Nanobody substitutions against a Peptococcus RelE/ParE family toxin

The target is a type II toxin-antitoxin system RelE/ParE family toxin from Peptococcus.

Target sequence: METVLLDDNRQLAQFLKQQRVSQEVFLQRALVRYRDVVRLHPEKIKTVPGAKHKGAMIFEFKLPFEAYRSFRVAFVRQDRQLRIIFASHEIKKKEFTKALKKTALVD

Starting nanobody, numbered sequentially along the chain: QVQLVESGGGLVQAGDSLRLACAASGITFSSYAMGWFRQAPGKEREYIARISRDGDKTYYADSVKGRYTISRDNAKNTAYLQMNSLKPEDTANYYCAASKIEGLVFQAEGYDYWGQGTQVTVSS

Computed backbone of the complex, before any changes:
Amino acid sequence: METVLLDDNRQLAQFLKQQRVSQEVFLQRALVRYRDVVRLHPEKIKTVPGAKHKGAMIFEFKLPFEAYRSFRVAFVRQDRQLRIIFASHEIKKKEFTKALKKTALVD
Amino acid sequence: QVQLVESGGGLVQAGDSLRLACAASGITFSSYAMGWFRQAPGKEREYIARISRDGDKTYYADSVKGRYTISRDNAKNTAYLQMNSLKPEDTANYYCAASKIEGLVFQAEGYDYWGQGTQVTVSS
């Protein structure tokens, strides 16, 4: 059973503050969604091609958040830990990938 | 040997306050984030609160937000949980836990060391 955690980085904290979403609520929703996706639709966990975070492959999935909004979430896996590093309101994968690659989170 | 020892539990009435303390030994306390969990009879252990290693960030479960305050004193190797406006549903065994993980984690698997617990009973 993987431990799901929210990385303590400025990019993610600033995004969540701008969306007026607490880190606790965000992590709870992401944990539930990730477990559902892994159980029912594991193919929806995709790689972010050509991007690494501190040497680790970056993965992403879509997070329906509320009736009117969704996010896309990026994470890395290490030592049975799933570390969420980035989120965006950009739900189109190509634009999400572009936004992520502009950050210092990508090697 | 690592020890986390909780204290401050007891029997109180609804609306009362309690302050729990968690005294740590055998670790470099300032290198650990600290958390509080609780477990009522017949229920799963529930995440309550977390404080970063230097105390600058605090996090709370929705069920206690606004009523509970987590704090720490690294000079005394002690973490605290101030519990206000207690309700009968807060009745549980309360555990402190220490974690080397940076960031926010709710899951018990993300905590390295655990106390033995202190009982809080809130009567109506």

All structures and binding effects described here are computed predictions, and none has been measured.

For the first candidate, p.Leu104Asp, binding to the target probably deteriorates sharply. In the parent (the best design so far), Leu104 of CDR3 makes a backbone-to-backbone hydrogen bond with the target's strand residue Leu6 and rests against its helix residues Gln23, Glu24 and Leu27. With aspartate, no reliable binding arrangement emerges. A short, charged side chain likely covers Leu27 poorly and may be repelled by Glu24.

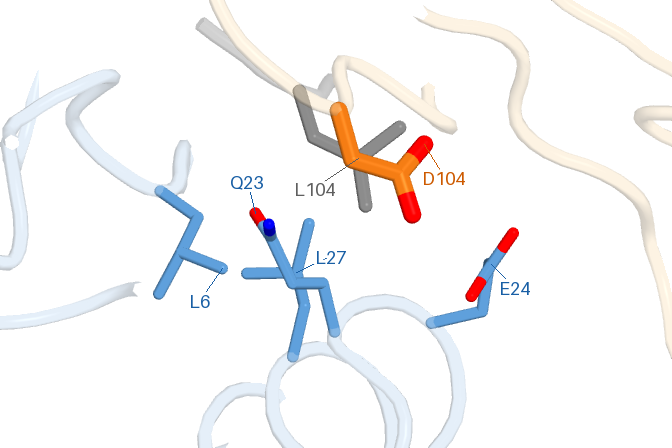
The p.Leu104Asp variant laid onto the parent's pose, with the old side chain in gray, the new one in orange and target residues Leu6, Gln23, Glu24 and Leu27 in blue. Here and below, any dashes link polar atoms that lie close in one sampled model; the discussion ignores those that don't recur across predictions.

Predicted binding with p.Lys100Arg improves. Neither lysine nor arginine at this CDR3 position touches the target consistently, so the contacts do not explain the gain. The substitution keeps the positive charge and is carried forward in the new parent.

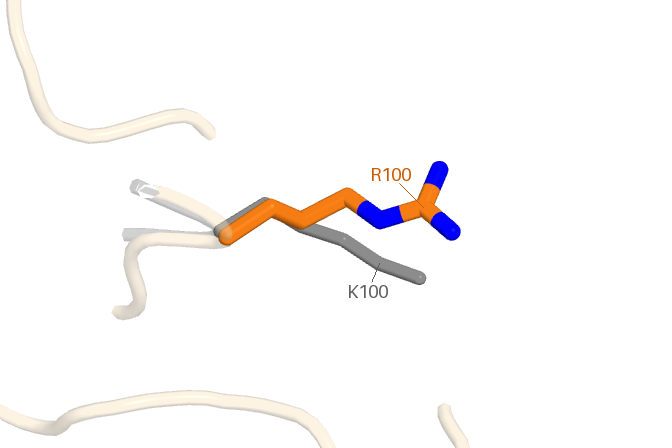
Close-up of p.Lys100Arg, with no target residue near enough to be drawn.

If the binder takes on p.Tyr59Arg, its engagement with the target will likely be severely impaired. Tyr59 in CDR2 lies against the target's Glu24, whereas the arginine candidate has no dependable pose. An opposite charge might look like a natural partner for glutamate, but the result suggests that the broad tyrosine ring matters more here. The parent keeps Tyr59.

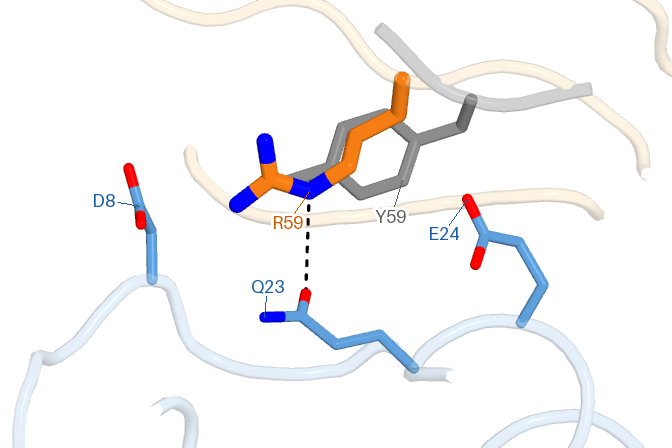
Close-up of p.Tyr59Arg with target residues Asp8, Gln23 and Glu24.

The next candidate models p.Val105Met, which appears to impair binding. Val105 in CDR3 only grazes the target's Thr3, Val4, Leu5 and Leu27, while methionine packs against Thr3 and Leu5. Closer contact thus brings no benefit, perhaps because compact, branched valine supports the loop's shape better than a long, flexible side chain. Valine stays.

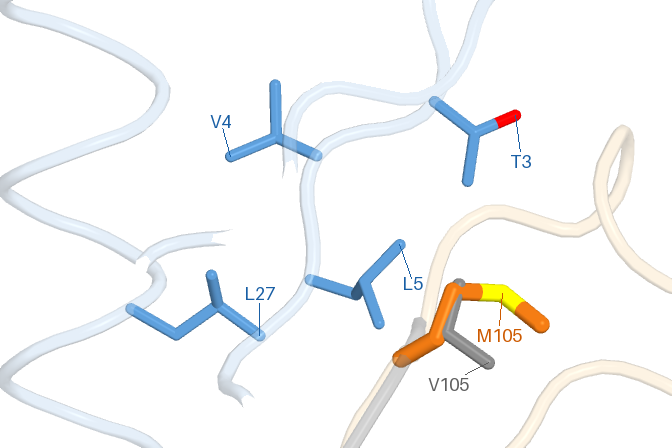
Close-up of p.Val105Met with target residues Thr3, Val4, Leu5 and Leu27.

Relative to the parent, p.Tyr59Pro is predicted to reduce binding. Proline still lies against the target's Glu24, but the backbone hydrogen bond from the binder's neighboring framework residue Tyr60 to Glu24 disappears. Proline offers less surface than tyrosine and may also distort the adjacent backbone. The substitution is dropped.

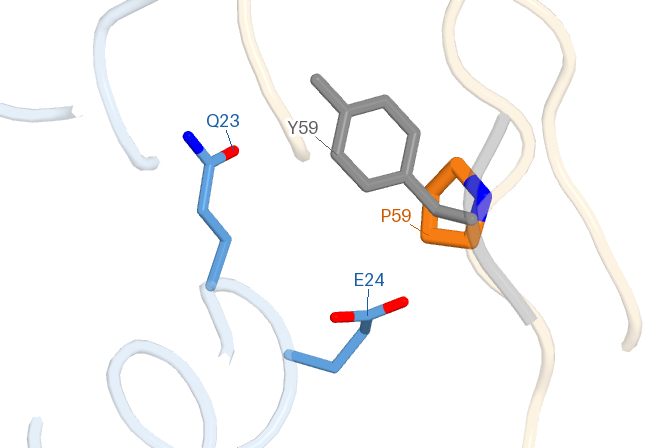
Close-up of p.Tyr59Pro with target residues Gln23 and Glu24.

The p.Lys57Leu candidate is a probable wash. Lys57 in CDR2 forms a salt bridge with Asp8 in a target loop, and leucine merely brushes that residue. Meanwhile, the binder's framework Lys65 gains a salt bridge with the target's Glu24. Either the Asp8 pairing contributes little or the new one offsets its loss. With no clear gain, the parent retains Lys57.

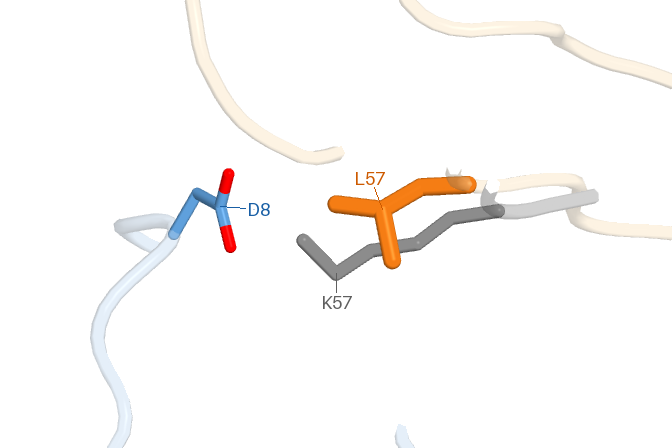
Close-up of p.Lys57Leu with target residue Asp8.

For the p.Tyr59Met variant, binding probably weakens. Methionine preserves the packing against the target's Glu24 and also reaches Gln23, so a loss of contact does not account for the decline. A flexible chain may be a poorer match for this helix surface than a flat, rigid ring. The parent is unchanged.

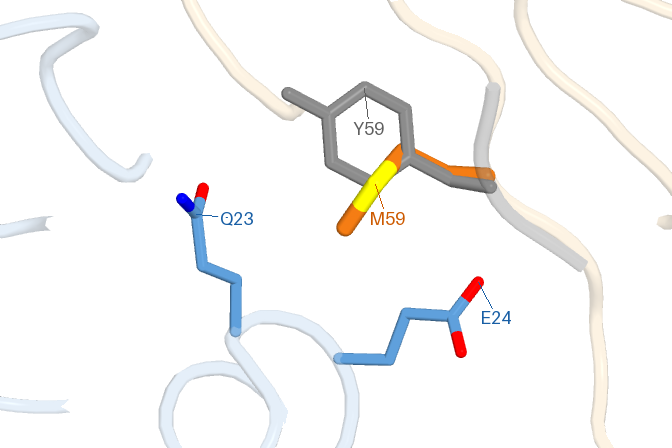
Close-up of p.Tyr59Met with target residues Gln23 and Glu24.

Modeled binding with p.Gln107Leu worsens greatly. Gln107 in CDR3 hydrogen-bonds to the target's backbone at Glu2 and Val4 while packing against Thr3 and Leu31. The leucine candidate cannot be placed on the target with confidence. Leucine is similar in size but has no side-chain amide, which suggests that those hydrogen bonds help anchor the loop. Glutamine is kept.

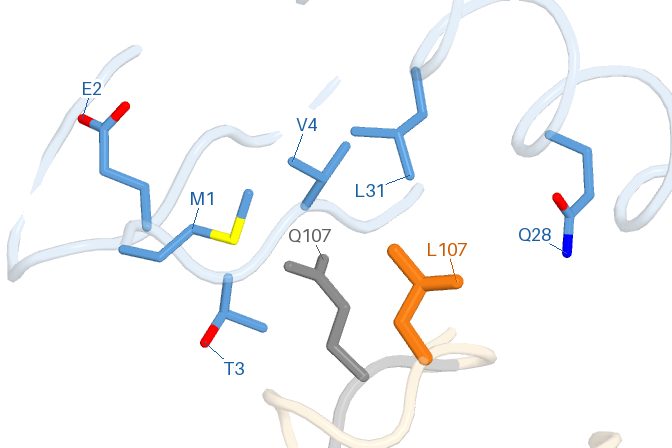
Close-up of p.Gln107Leu with target residues Met1, Glu2, Thr3, Val4, Gln28 and Leu31.

If the binder takes on p.Gly110Lys, its hold on the target will likely be much weaker. Gly110 in CDR3 makes only glancing contact with the target's Thr3, yet lysine here leaves no convincing pose. The long side chain may crowd the target's N-terminus, or the loop may need a backbone shape that glycine adopts more easily. The parent keeps glycine.

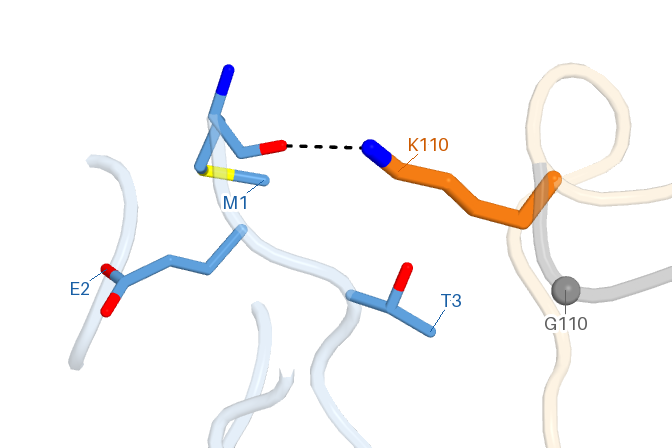
Close-up of p.Gly110Lys with target residues Met1, Glu2 and Thr3.

The model of p.Phe106Trp points to impaired binding. Phe106 in CDR3 sits against Glu24, Leu27 and Gln28 on the target's helix. Tryptophan keeps these contacts and extends to Leu31, but its larger ring system may fit less comfortably than the phenyl ring. It is not carried forward.

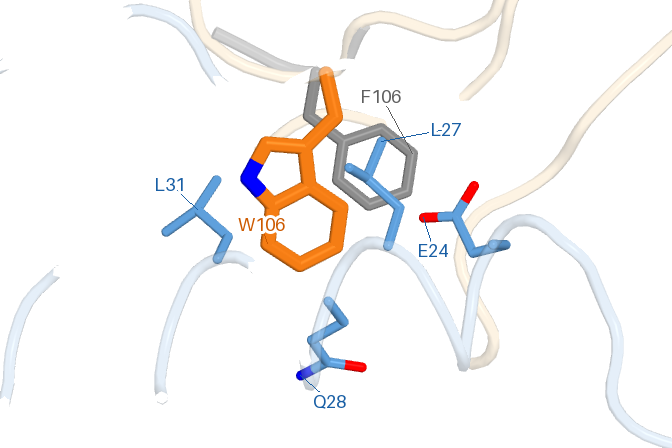
Close-up of p.Phe106Trp with target residues Glu24, Leu27, Gln28 and Leu31.

Compared with the parent, p.Gly103Ser is expected to reduce binding drastically. Gly103 in CDR3 lightly touches the target's Leu6, Asp7 and Asp8, and the serine candidate finds no reliable pose. Since even this small side chain is poorly tolerated, the loop probably needs glycine's flexibility or lack of bulk just before residue 104 pairs with the target's strand. Gly103 remains.

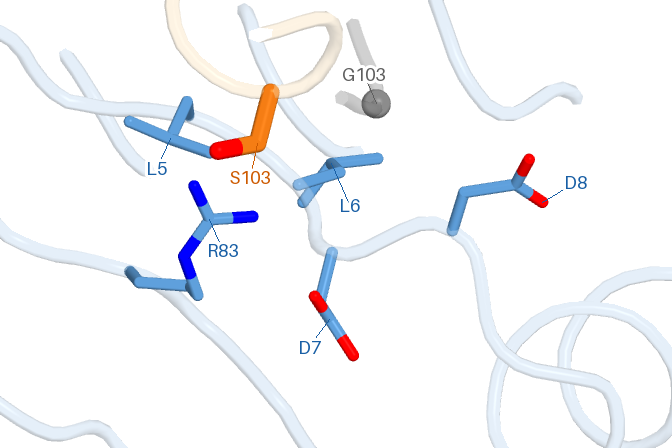
The p.Gly103Ser variant laid onto the parent's pose, with target residues Leu5, Leu6, Asp7, Asp8 and Arg83.

The p.Phe106His candidate is a probable major impairment. The parent's phenylalanine covers the target's Glu24, Leu27 and Gln28, but histidine yields no trustworthy model of the complex. Its ring is aromatic but smaller and more polar, so it is presumably a poor partner for the nonpolar Leu27. The substitution is set aside.

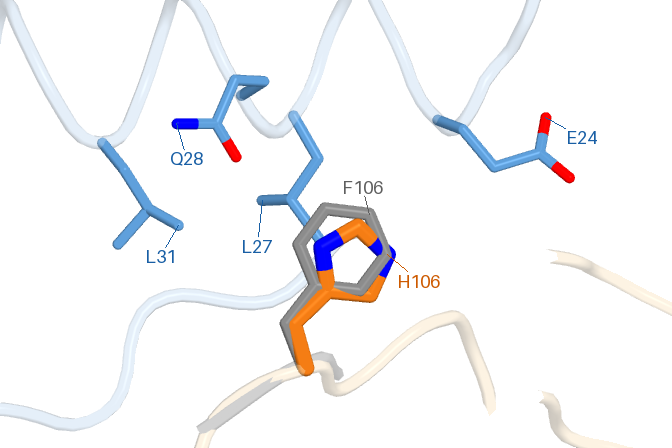
The p.Phe106His variant laid onto the parent's pose, with target residues Glu24, Leu27, Gln28 and Leu31.

For the p.Phe106Pro variant, binding probably deteriorates severely. Again, no well-defined pose replaces the phenylalanine's packing on the target helix. Proline has little reach and constrains the loop's backbone. Taken with the tryptophan and histidine results, this suggests that the site suits a nonpolar ring of about phenylalanine's size, which the parent retains.

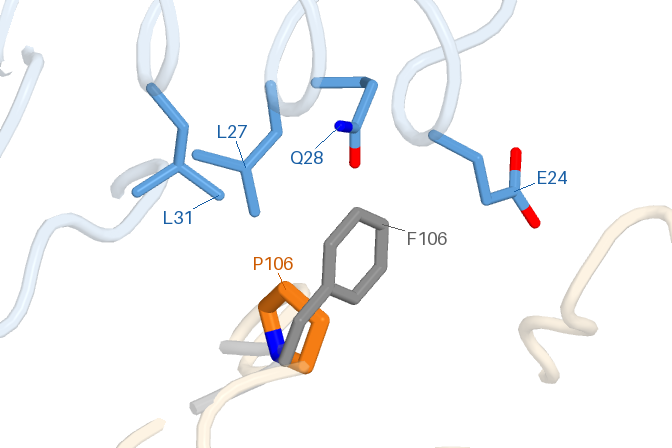
The p.Phe106Pro variant laid onto the parent's pose, with target residues Glu24, Leu27, Gln28 and Leu31.

Computed binding with p.Gly103Tyr worsens dramatically. Where glycine only skims the target, tyrosine packs against its Leu5, Asp8 and Arg83. However, the binder's Ile101 loses contact with the target's Gln81, and its Glu102 loses a backbone hydrogen bond to Arg83. As with serine, adding a side chain seems to upset this stretch of CDR3, so glycine stays.

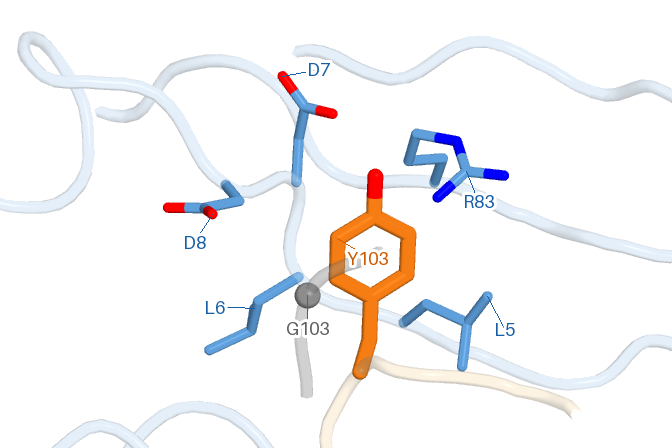
Close-up of p.Gly103Tyr with target residues Leu5, Leu6, Asp7, Asp8 and Arg83.

With p.Tyr59Thr, the binder's engagement with the target will likely be impaired. Threonine still rests on the target's Glu24, but with a much smaller side chain. Arginine, proline, methionine and threonine all lack an aromatic ring and all fall short, consistent with a preference for tyrosine's broad face. Tyr59 is retained.

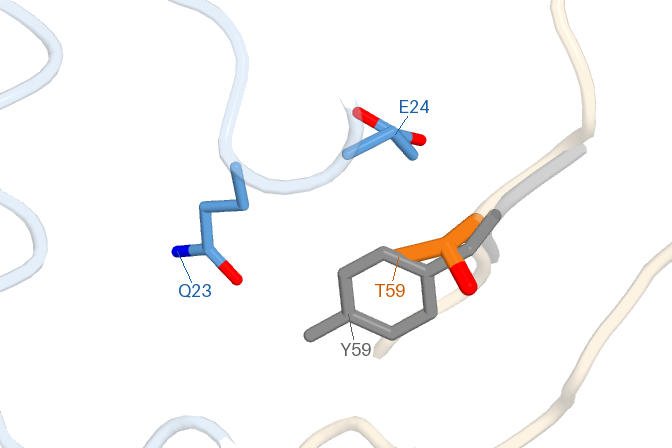
Close-up of p.Tyr59Thr with target residues Gln23 and Glu24.

What is modeled next is p.Leu104Phe, and it appears to enhance binding. Like leucine, phenylalanine makes the backbone hydrogen bond with the target's Leu6 and packs against Leu6, Gln23, Glu24 and Leu27. The larger ring plausibly fills the space between strand and helix more completely. The binder's Lys65 also gains a salt bridge with Glu24, although that pairing appears with p.Lys57Leu too, without a net benefit. This candidate, carrying Arg100 and Phe104, becomes the parent.

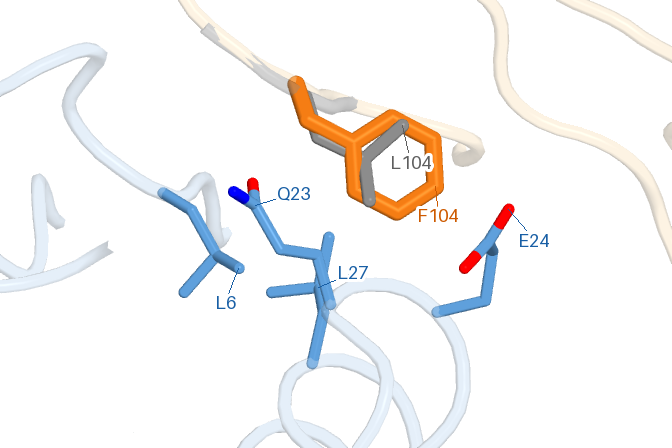
Close-up of p.Leu104Phe with target residues Leu6, Gln23, Glu24 and Leu27.

Relative to this parent, p.Glu102Ile is predicted to reduce binding greatly. The backbone hydrogen bond from this CDR3 position to the target's Arg83 survives, but contacts change around the target's Glu24. The binder loses its Tyr59 packing, Tyr60 backbone hydrogen bond and Lys65 salt bridge there. Its Asp62 gains a backbone hydrogen bond to Glu24 but brings a like charge close to it. Replacing the acidic side chain with a branched, nonpolar one may shift how the whole nanobody sits. Glu102 is kept.

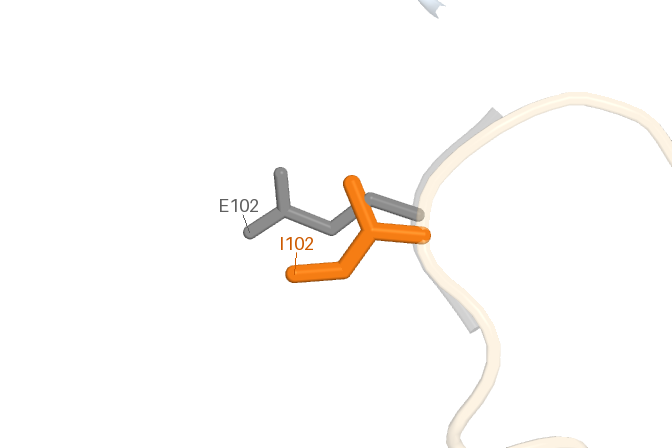
Close-up of p.Glu102Ile, with no target residue near enough to be drawn.

The p.Phe104Asn candidate is a probable large loss. The parent's ring lies against the target's Leu6, Gln23, Glu24 and Leu27, whereas asparagine gives no credible pose. Asparagine is neutral yet fares badly, as aspartate does, so the problem is likely small size and polarity rather than charge alone. The parent stands.

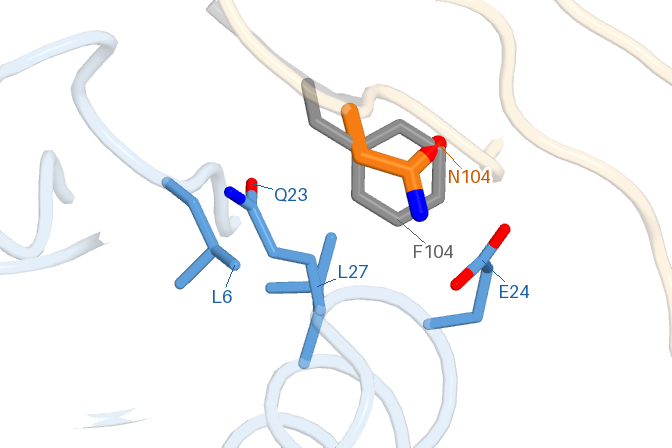
The p.Phe104Asn variant laid onto the parent's pose, with target residues Leu6, Gln23, Glu24 and Leu27.

The best design overall combines p.Lys100Arg and p.Leu104Phe. It is predicted to bind far better than the starting nanobody, and its interface is modeled with confidence.

Final sequence: QVQLVESGGGLVQAGDSLRLACAASGITFSSYAMGWFRQAPGKEREYIARISRDGDKTYYADSVKGRYTISRDNAKNTAYLQMNSLKPEDTANYYCAASRIEGFVFQAEGYDYWGQGTQVTVSS

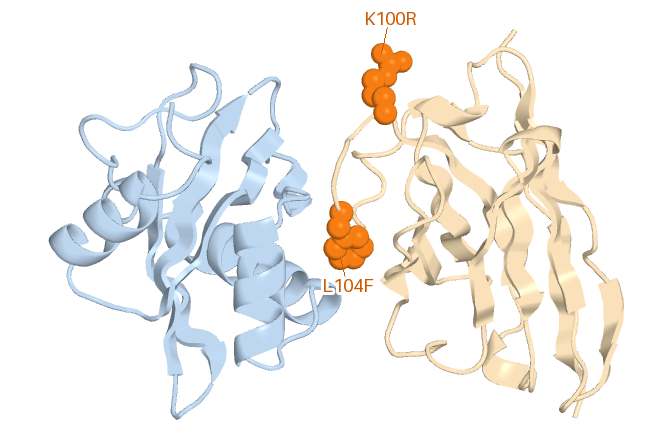
The whole final complex, with the target in pale blue, the binder in pale orange and the substituted side chains Arg100 and Phe104 as orange spheres.

The predictions favor a binder whose CDR3 bridges the target's N-terminal strand and the helix spanning Gln23 to Leu31. Binder position 104 does best with a large nonpolar side chain, phenylalanine over leucine, alongside its backbone bond to the target's Leu6. Position 106 favors phenylalanine against the target's Leu27, Gln28 and Leu31, and position 107 favors glutamine, whose amide can bond to the strand's backbone. The binder's compact Val105 and its Ile101 cover the target's Leu5. Glutamate is preferred to isoleucine at 102, and arginine to lysine at 100, though direct side-chain contacts explain neither preference.

Outside CDR3, the models favor the binder's Tyr59 against the target's Gln23 and Glu24, accompanied by the Tyr60 backbone bond and Lys65 salt bridge to Glu24. The binder's Lys57 pairs with Asp8 but appears replaceable. The predictions argue against small polar residues at 104, a larger, more polar or proline ring at 106, leucine at 107, and giving up the ring at 59 or the glycines at 103 and 110. Extra contact alone is a poor guide, since the bulkier replacements at 103, 105 and 106 all touch more of the target yet are predicted to bind less well.